The target was a DUF1922 domain-containing protein from Thermoprotei.

Target sequence: MVSYKIVRCPFCRGILAVKVGQKTKTCTYCGKRIKVSSLKALALAKDSKEAGLMVRFLKAKEAGLAHELYRSEKLKDRAQRI

Starting minibinder sequence: SGEDEVTAEEAYRVNSSFIDMMAEANPGITEEEVRWGKRVLREAAKSGEPEAVADAFFKVFKALS

Backbone model:
Amino acid sequence: MVSYKIVRCPFCRGILAVKVGQKTKTCTYCGKRIKVSSLKALALAKDSKEAGLMVRFLKAKEAGLAHELYRSEKLKDRAQRI
Amino acid sequence: SGEDEVTAEEAYRVNSSFIDMMAEANPGITEEEVRWGKRVLREAAKSGEPEAVADAFFKVFKALS
């Protein structure tokens, strides 16, 4: 089984998915080489698709857009649920 | 030792914290739903398999999203 962990770049704060066991990764946002083993995991996912959804969630939360986007989307969902 | 390896305990701890972050971002997630999600992860962790925790977590993630 390939597992992923979600981490934050220590240089630019970008949210990345990396494979468990990967020692370094080049940040896709700032281009700096990250030593992955020293970073706190924000989430653990079993595959890249699940990791991608968690990355998208965290990016939206970080940018403040999650507050507004969640409110809009959840209002639609809640109207249907009630 | 296995720096490539994630334990079931670690998977539980990390993904429980992610549930907390989801609740912070979405006030519609209740305390009961958070407790439910963490119970699901704890049950999965009993297997000792980190992939079981990850599988359980994704179901919780989808339910709370």

Nothing was measured in an assay; all structures and effects on binding were predicted by a model.

Relative to the starting design, the first reference, F18→S/M22→Q/G28→N made the predicted interaction weaker. Binder F18, in helix 1, had rested against target A43, M54, F57 and L58, whereas serine hydrogen-bonded to the target's L42 backbone. Binder Q22 likewise traded packing on target F57 for a hydrogen bond to target K61. Loop position 28 made no lasting contact, and the binder shifted. The polar bonds probably could not repay the lost hydrophobic burial.

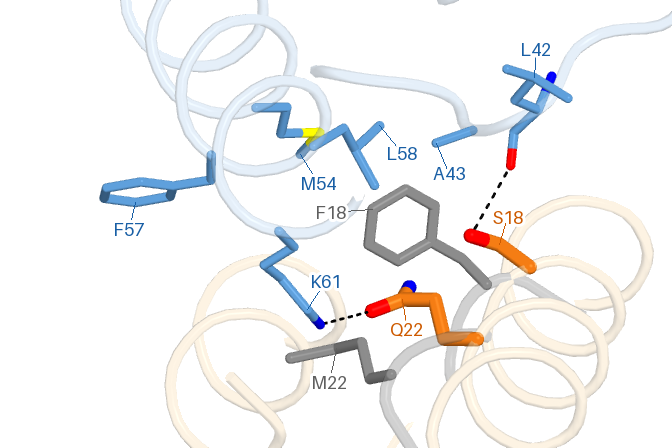
F18→S/M22→Q, with old side chains in gray, new ones in orange, and target residues including L42, M54, F57 and K61 in blue. Only one of the repeated predictions is pictured each time, with dashes for its possible hydrogen bonds; the description keeps to bonds found in a majority of the models.

The sequence containing V6→A/E10→V was predicted to bind far more loosely. Binder V6, in the N-terminal loop, had packed against target V20 and L44, while binder E10 grazed that leucine. The variant could not be placed reliably on the target, so the cause remained unclear.

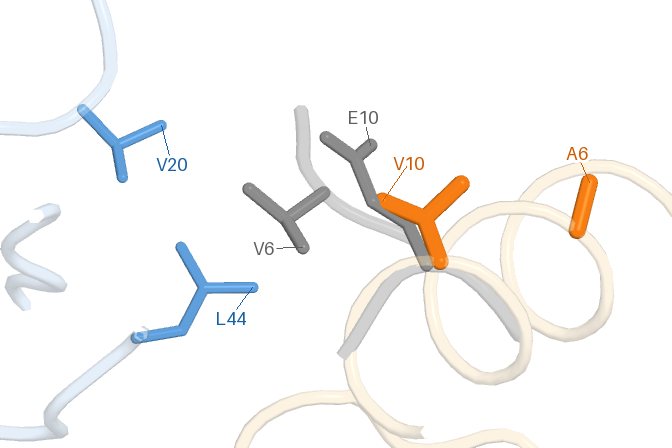
V6→A/E10→V laid onto the reference pose, beside target V20 and L44.

The E33→D/S65→T variant bound better in the model and became the reference. At the binder's C-terminus, serine had made no steady contact, but threonine, with its extra methyl group, brushed target F57 and R71. Position 33, in helix 2, showed no persistent contact either way, and binder A25 lost its packing on target F57. These small differences did not clearly explain the gain.

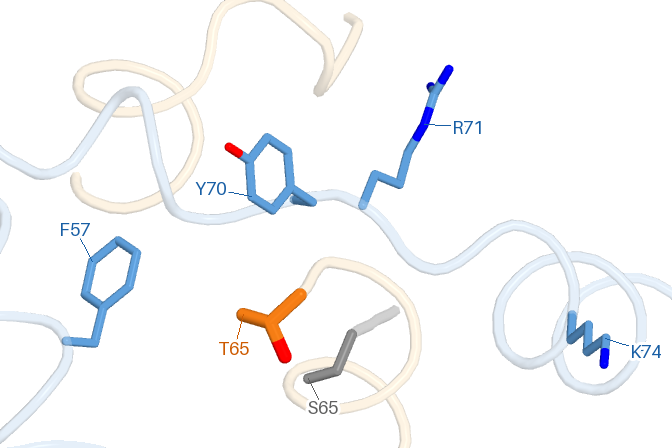
S65→T beside target F57, Y70 and R71.

E24→L/L64→F/T65→Y was worth a look, because it greatly impaired predicted binding. Binder E24 had formed a salt bridge with target K61, which leucine could not supply, and binder L64 and T65 had lightly touched target R71. No dependable pose emerged, so the lost charge and crowding by the new rings were only possible causes.

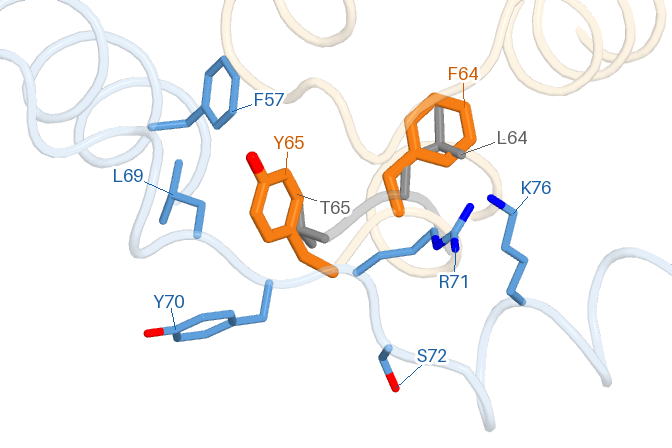
L64→F/T65→Y laid onto the reference pose, near target F57, Y70 and R71.

The affinity of the N26→L/G28→S/E51→S variant was estimated to be higher than the reference's, and all three changes were carried forward. In the loop after helix 1, binder N26 had only skimmed target L69, Y70 and R71; leucine settled against target F57, A66 and Y70. Binder A25 also regained target F57, and binder T65 packed against target Y70, although binder F61 lost target M54. Binder S28 made no steady contact, and S51 kept the glutamate's contacts with target M1. Matching leucine to a nonpolar patch was the likeliest benefit, though it was not tested alone.

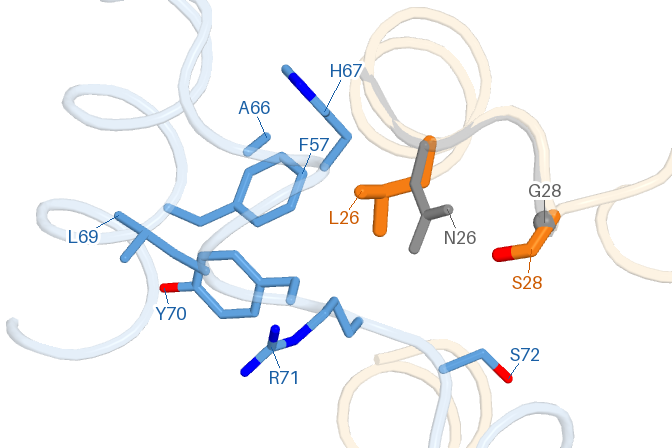
N26→L/G28→S near target F57, A66, Y70 and R71.

Computed binding under L26→Y/T65→L was severely impaired. Binder Y26 kept target F57 and reached H67, but gave up A66 and Y70. Binder L65 also kept target F57 while losing Y70. Both larger side chains thus let go of the same target tyrosine, suggesting that fit mattered more than bulk here.

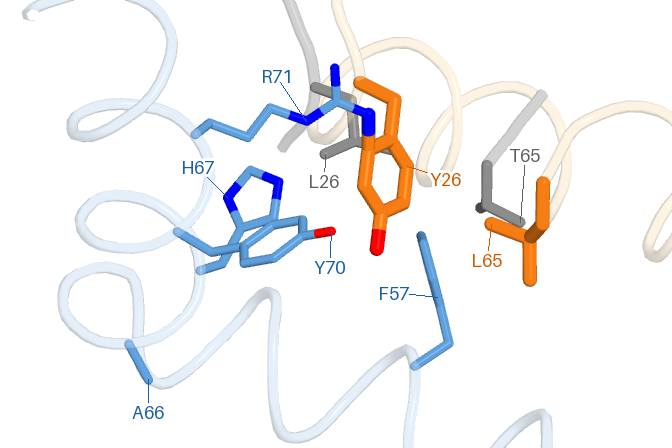
L26→Y/T65→L beside target F57, A66, H67 and Y70.

Relative to the reference, F18→L/M21→W made the modelled interaction much weaker. Binder F18 had spanned target A43, M54, F57 and L58, with binder M21 lying on target L58 and K61. Leucine may have underfilled the site, or tryptophan crowded its edge, but there was no trustworthy pose to decide from.

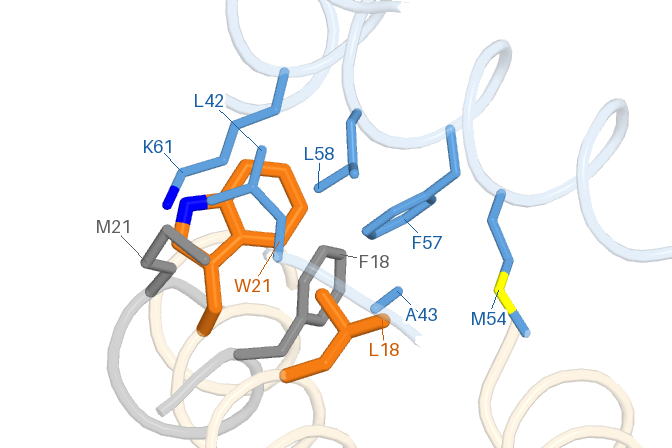
F18→L/M21→W among target A43, M54, F57, L58 and K61.

The sequence containing V14→I/F61→M was expected to bind more loosely. Binder I14 met the same target residues as valine: A41, A43 and L44. In helix 3, binder M61 kept target F57 and added L53 and M54. The contacts did not account for the decline; touching more residues evidently did not guarantee a better fit.

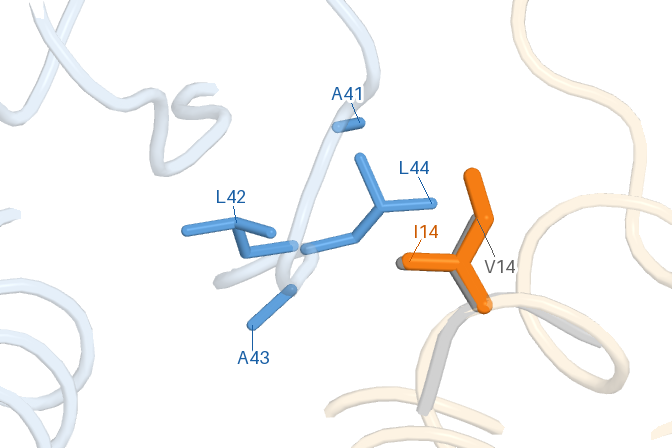
V14→I against target A41, A43 and L44.

The L26→F/P50→T variant bound far worse in the prediction. Binder F26 retained target F57 but lost A66 and Y70, as tyrosine had, again suggesting that a ring fitted poorly there. Binder T50 packed against target V2 and hydrogen-bonded to its backbone, where proline had only grazed it. Meanwhile, binder V6 lost target V2, and binder M21 lost target K61.

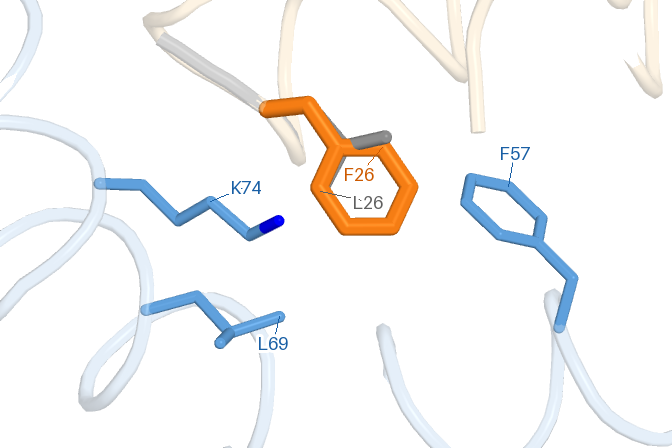
L26→F near target F57, L69 and K74, with the old binder laid onto the new pose.

V6→E/D55→S merited a look, because it hardly moved predicted binding; the reference stayed unchanged. Binder E6 lost target V2 but still lay against V20 and L44, presumably through its methylene groups. Binder S55 gave up aspartate's salt bridge with target K46, but also removed a negative charge near target E50. Those effects may have offset each other.

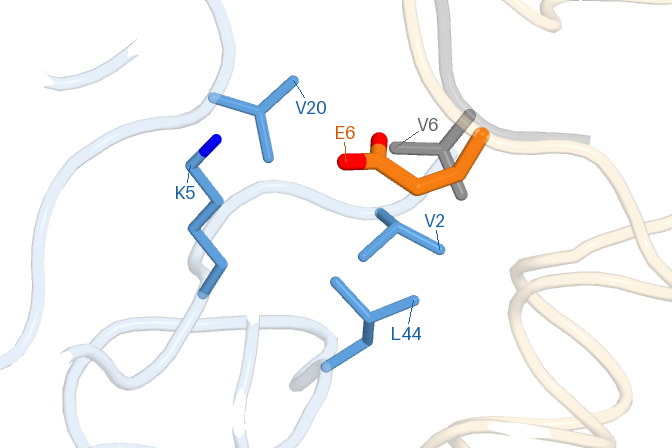
V6→E beside target V2, K5, V20 and L44.

The E3→L/F18→V variant's affinity was estimated to be far below the reference's. Binder position 3 had no stable contact before or after. Binder V18 reached only target A43, leaving M54, F57 and L58, and binder L26 also lost target F57. Valine was probably too short to bridge the target's strand and helix as phenylalanine had.

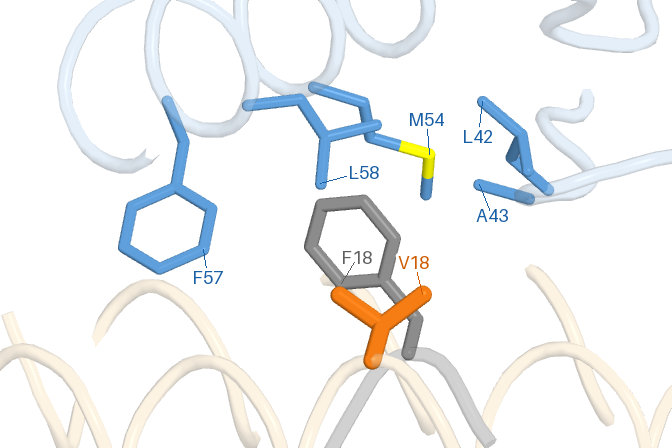
F18→V with target A43, M54, F57 and L58.

Predicted binding under F18→Y/F61→T was greatly impaired. Both binder phenylalanines had leaned on target F57, and the variant had no reliable placement. Tyrosine's hydroxyl may have been costly to bury in the nonpolar site, while the small, polar threonine could have weakened packing from helix 3.

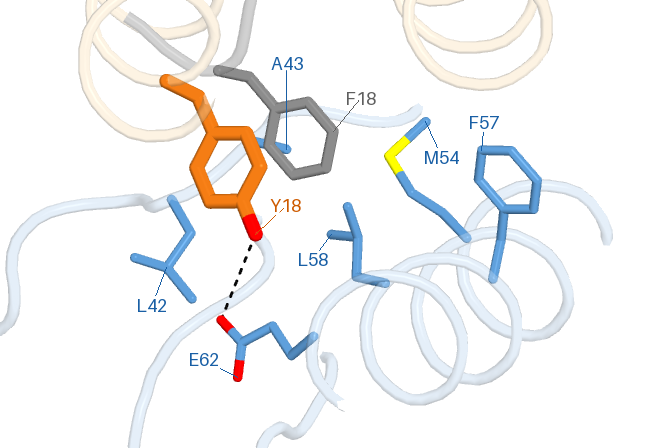
F18→Y among target A43, M54, F57 and L58.

Compared with the reference, D4→A/E10→D/A25→M made the computed interaction far weaker. Binder A4 and D10 only brushed target V20 and L44, respectively. Binder A25 had sat against target F57 and K61; methionine kept K61 but exchanged F57 for L58. Binder M21, L26 and T65 lost target K61, A66 and Y70, respectively, so the longer side chain may have disturbed its neighbours.

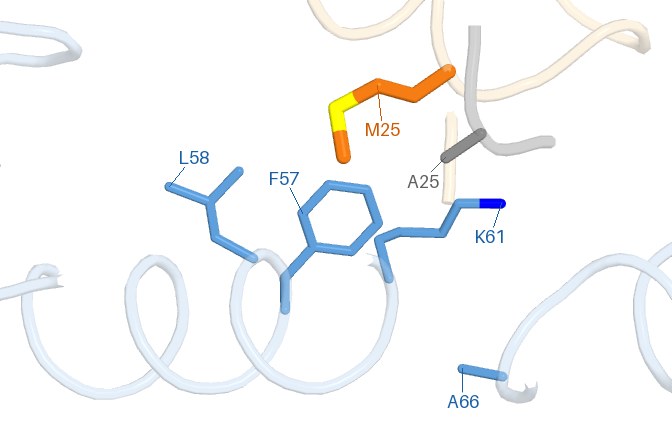
A25→M beside target F57, L58, K61 and A66.

The sequence containing M22→F/F61→L bound much more loosely in the model. Both original binder residues had packed against target F57, from different helices. With no credible pose the cause was uncertain, but keeping both positions hydrophobic was not enough.

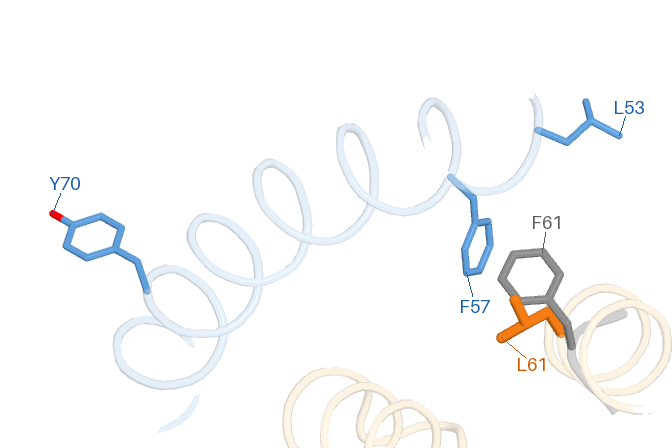
F61→L near target L53, F57 and Y70.

The N15→H/A25→Q variant was predicted to bind worse. Binder H15 preserved asparagine's hydrogen bond to the target's L44 backbone and added packing on A43 and L44, while binder Q25 kept target F57 and K61. The cost may have arisen elsewhere: binder V6 lost target V2 and V20, and binder V14 lost target L44.

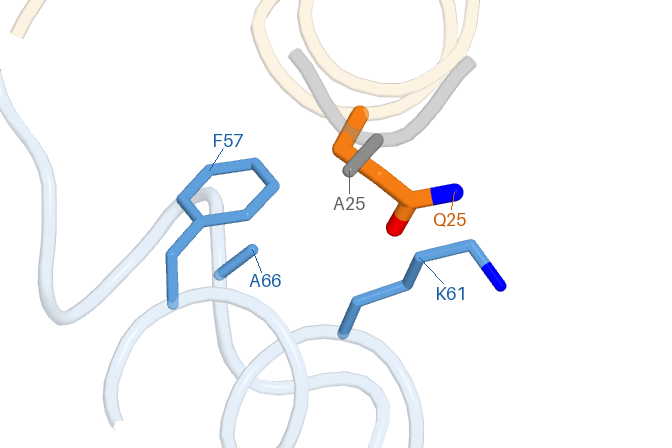
A25→Q beside target F57, K61 and A66.

E10→R/A54→V was worth a look, because it improved predicted binding, making this variant the reference. In helix 3, binder A54 had scarcely reached the target, whereas valine packed against target V2, L44, A45 and K46, plausibly filling spare room. Binder R10 came close to the like charge of target K5, yet binder D4 gained a salt bridge with that lysine and a hydrogen bond to the target's G21 backbone. Binder D55 lost its packing on target K46 but kept the salt bridge.

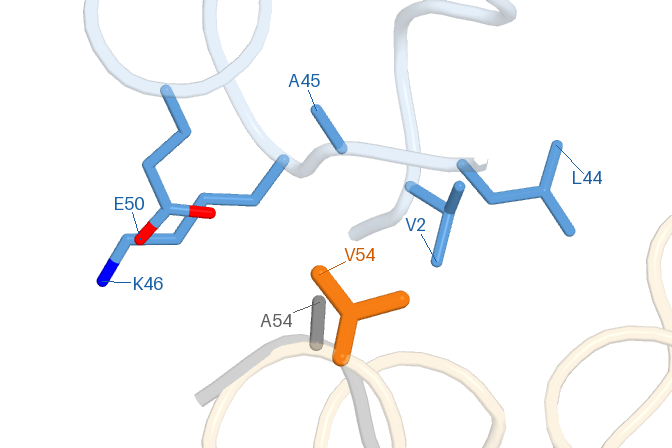
A54→V against target V2, L44, A45 and K46.

The A25→E/T65→S variant's estimated affinity was much lower than the reference's. Binder E25 formed a salt bridge with target K61, but binder E24 lost its own, and binder M21 lost its packing on that lysine. Both changed positions also left target F57. The variant apparently just relocated a charge pair while sacrificing nonpolar contact.

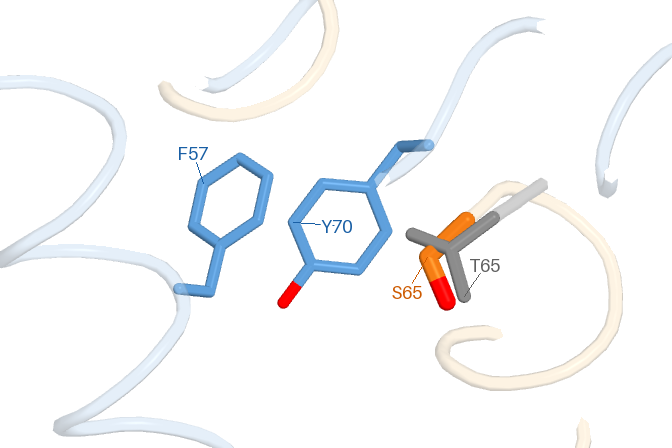
T65→S beside target F57 and Y70.

The best design overall carried E10→R/N26→L/G28→S/E33→D/E51→S/A54→V/S65→T. It was predicted to bind far better than the start, with a confidently modelled interface.

Final sequence: SGEDEVTAERAYRVNSSFIDMMAEALPSITEEDVRWGKRVLREAAKSGEPSAVVDAFFKVFKALT

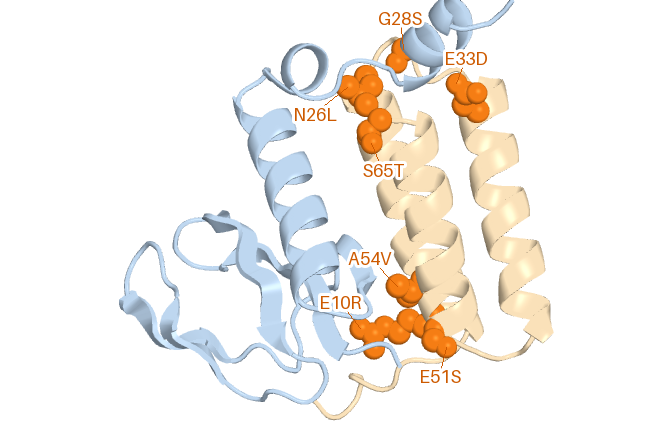
The final complex, with the target in pale blue, the binder in pale orange, and side chains that differ from the start as orange spheres.

The predictions favored a binder that closely covered the target's nonpolar helix face, especially M54, F57 and L58, and the strand around A43 and L44. On the binder, that meant phenylalanine at 18 and 61, methionine at 21 and 22, a small alanine at 25, leucine at 26, threonine at 65, and valine at 14 and 54. Binder F57 and F58 added packing but were never varied. Around this core, binder N15 hydrogen-bonded to the target backbone, and the acidic binder residues D4, E24, D33 and D55 paired with target K5, K61, K74 and K46, respectively, although the D55 pair appeared dispensable.

The predictions disfavored smaller or more polar residues at binder position 18, loss of the ring at 61, enlargement at 25, aromatics at 26 and bulky residues at 65. Because changes always came in groups, each preference remained an inference, but trading fitted hydrophobic contact for a new hydrogen bond or salt bridge repeatedly went with weaker predicted binding.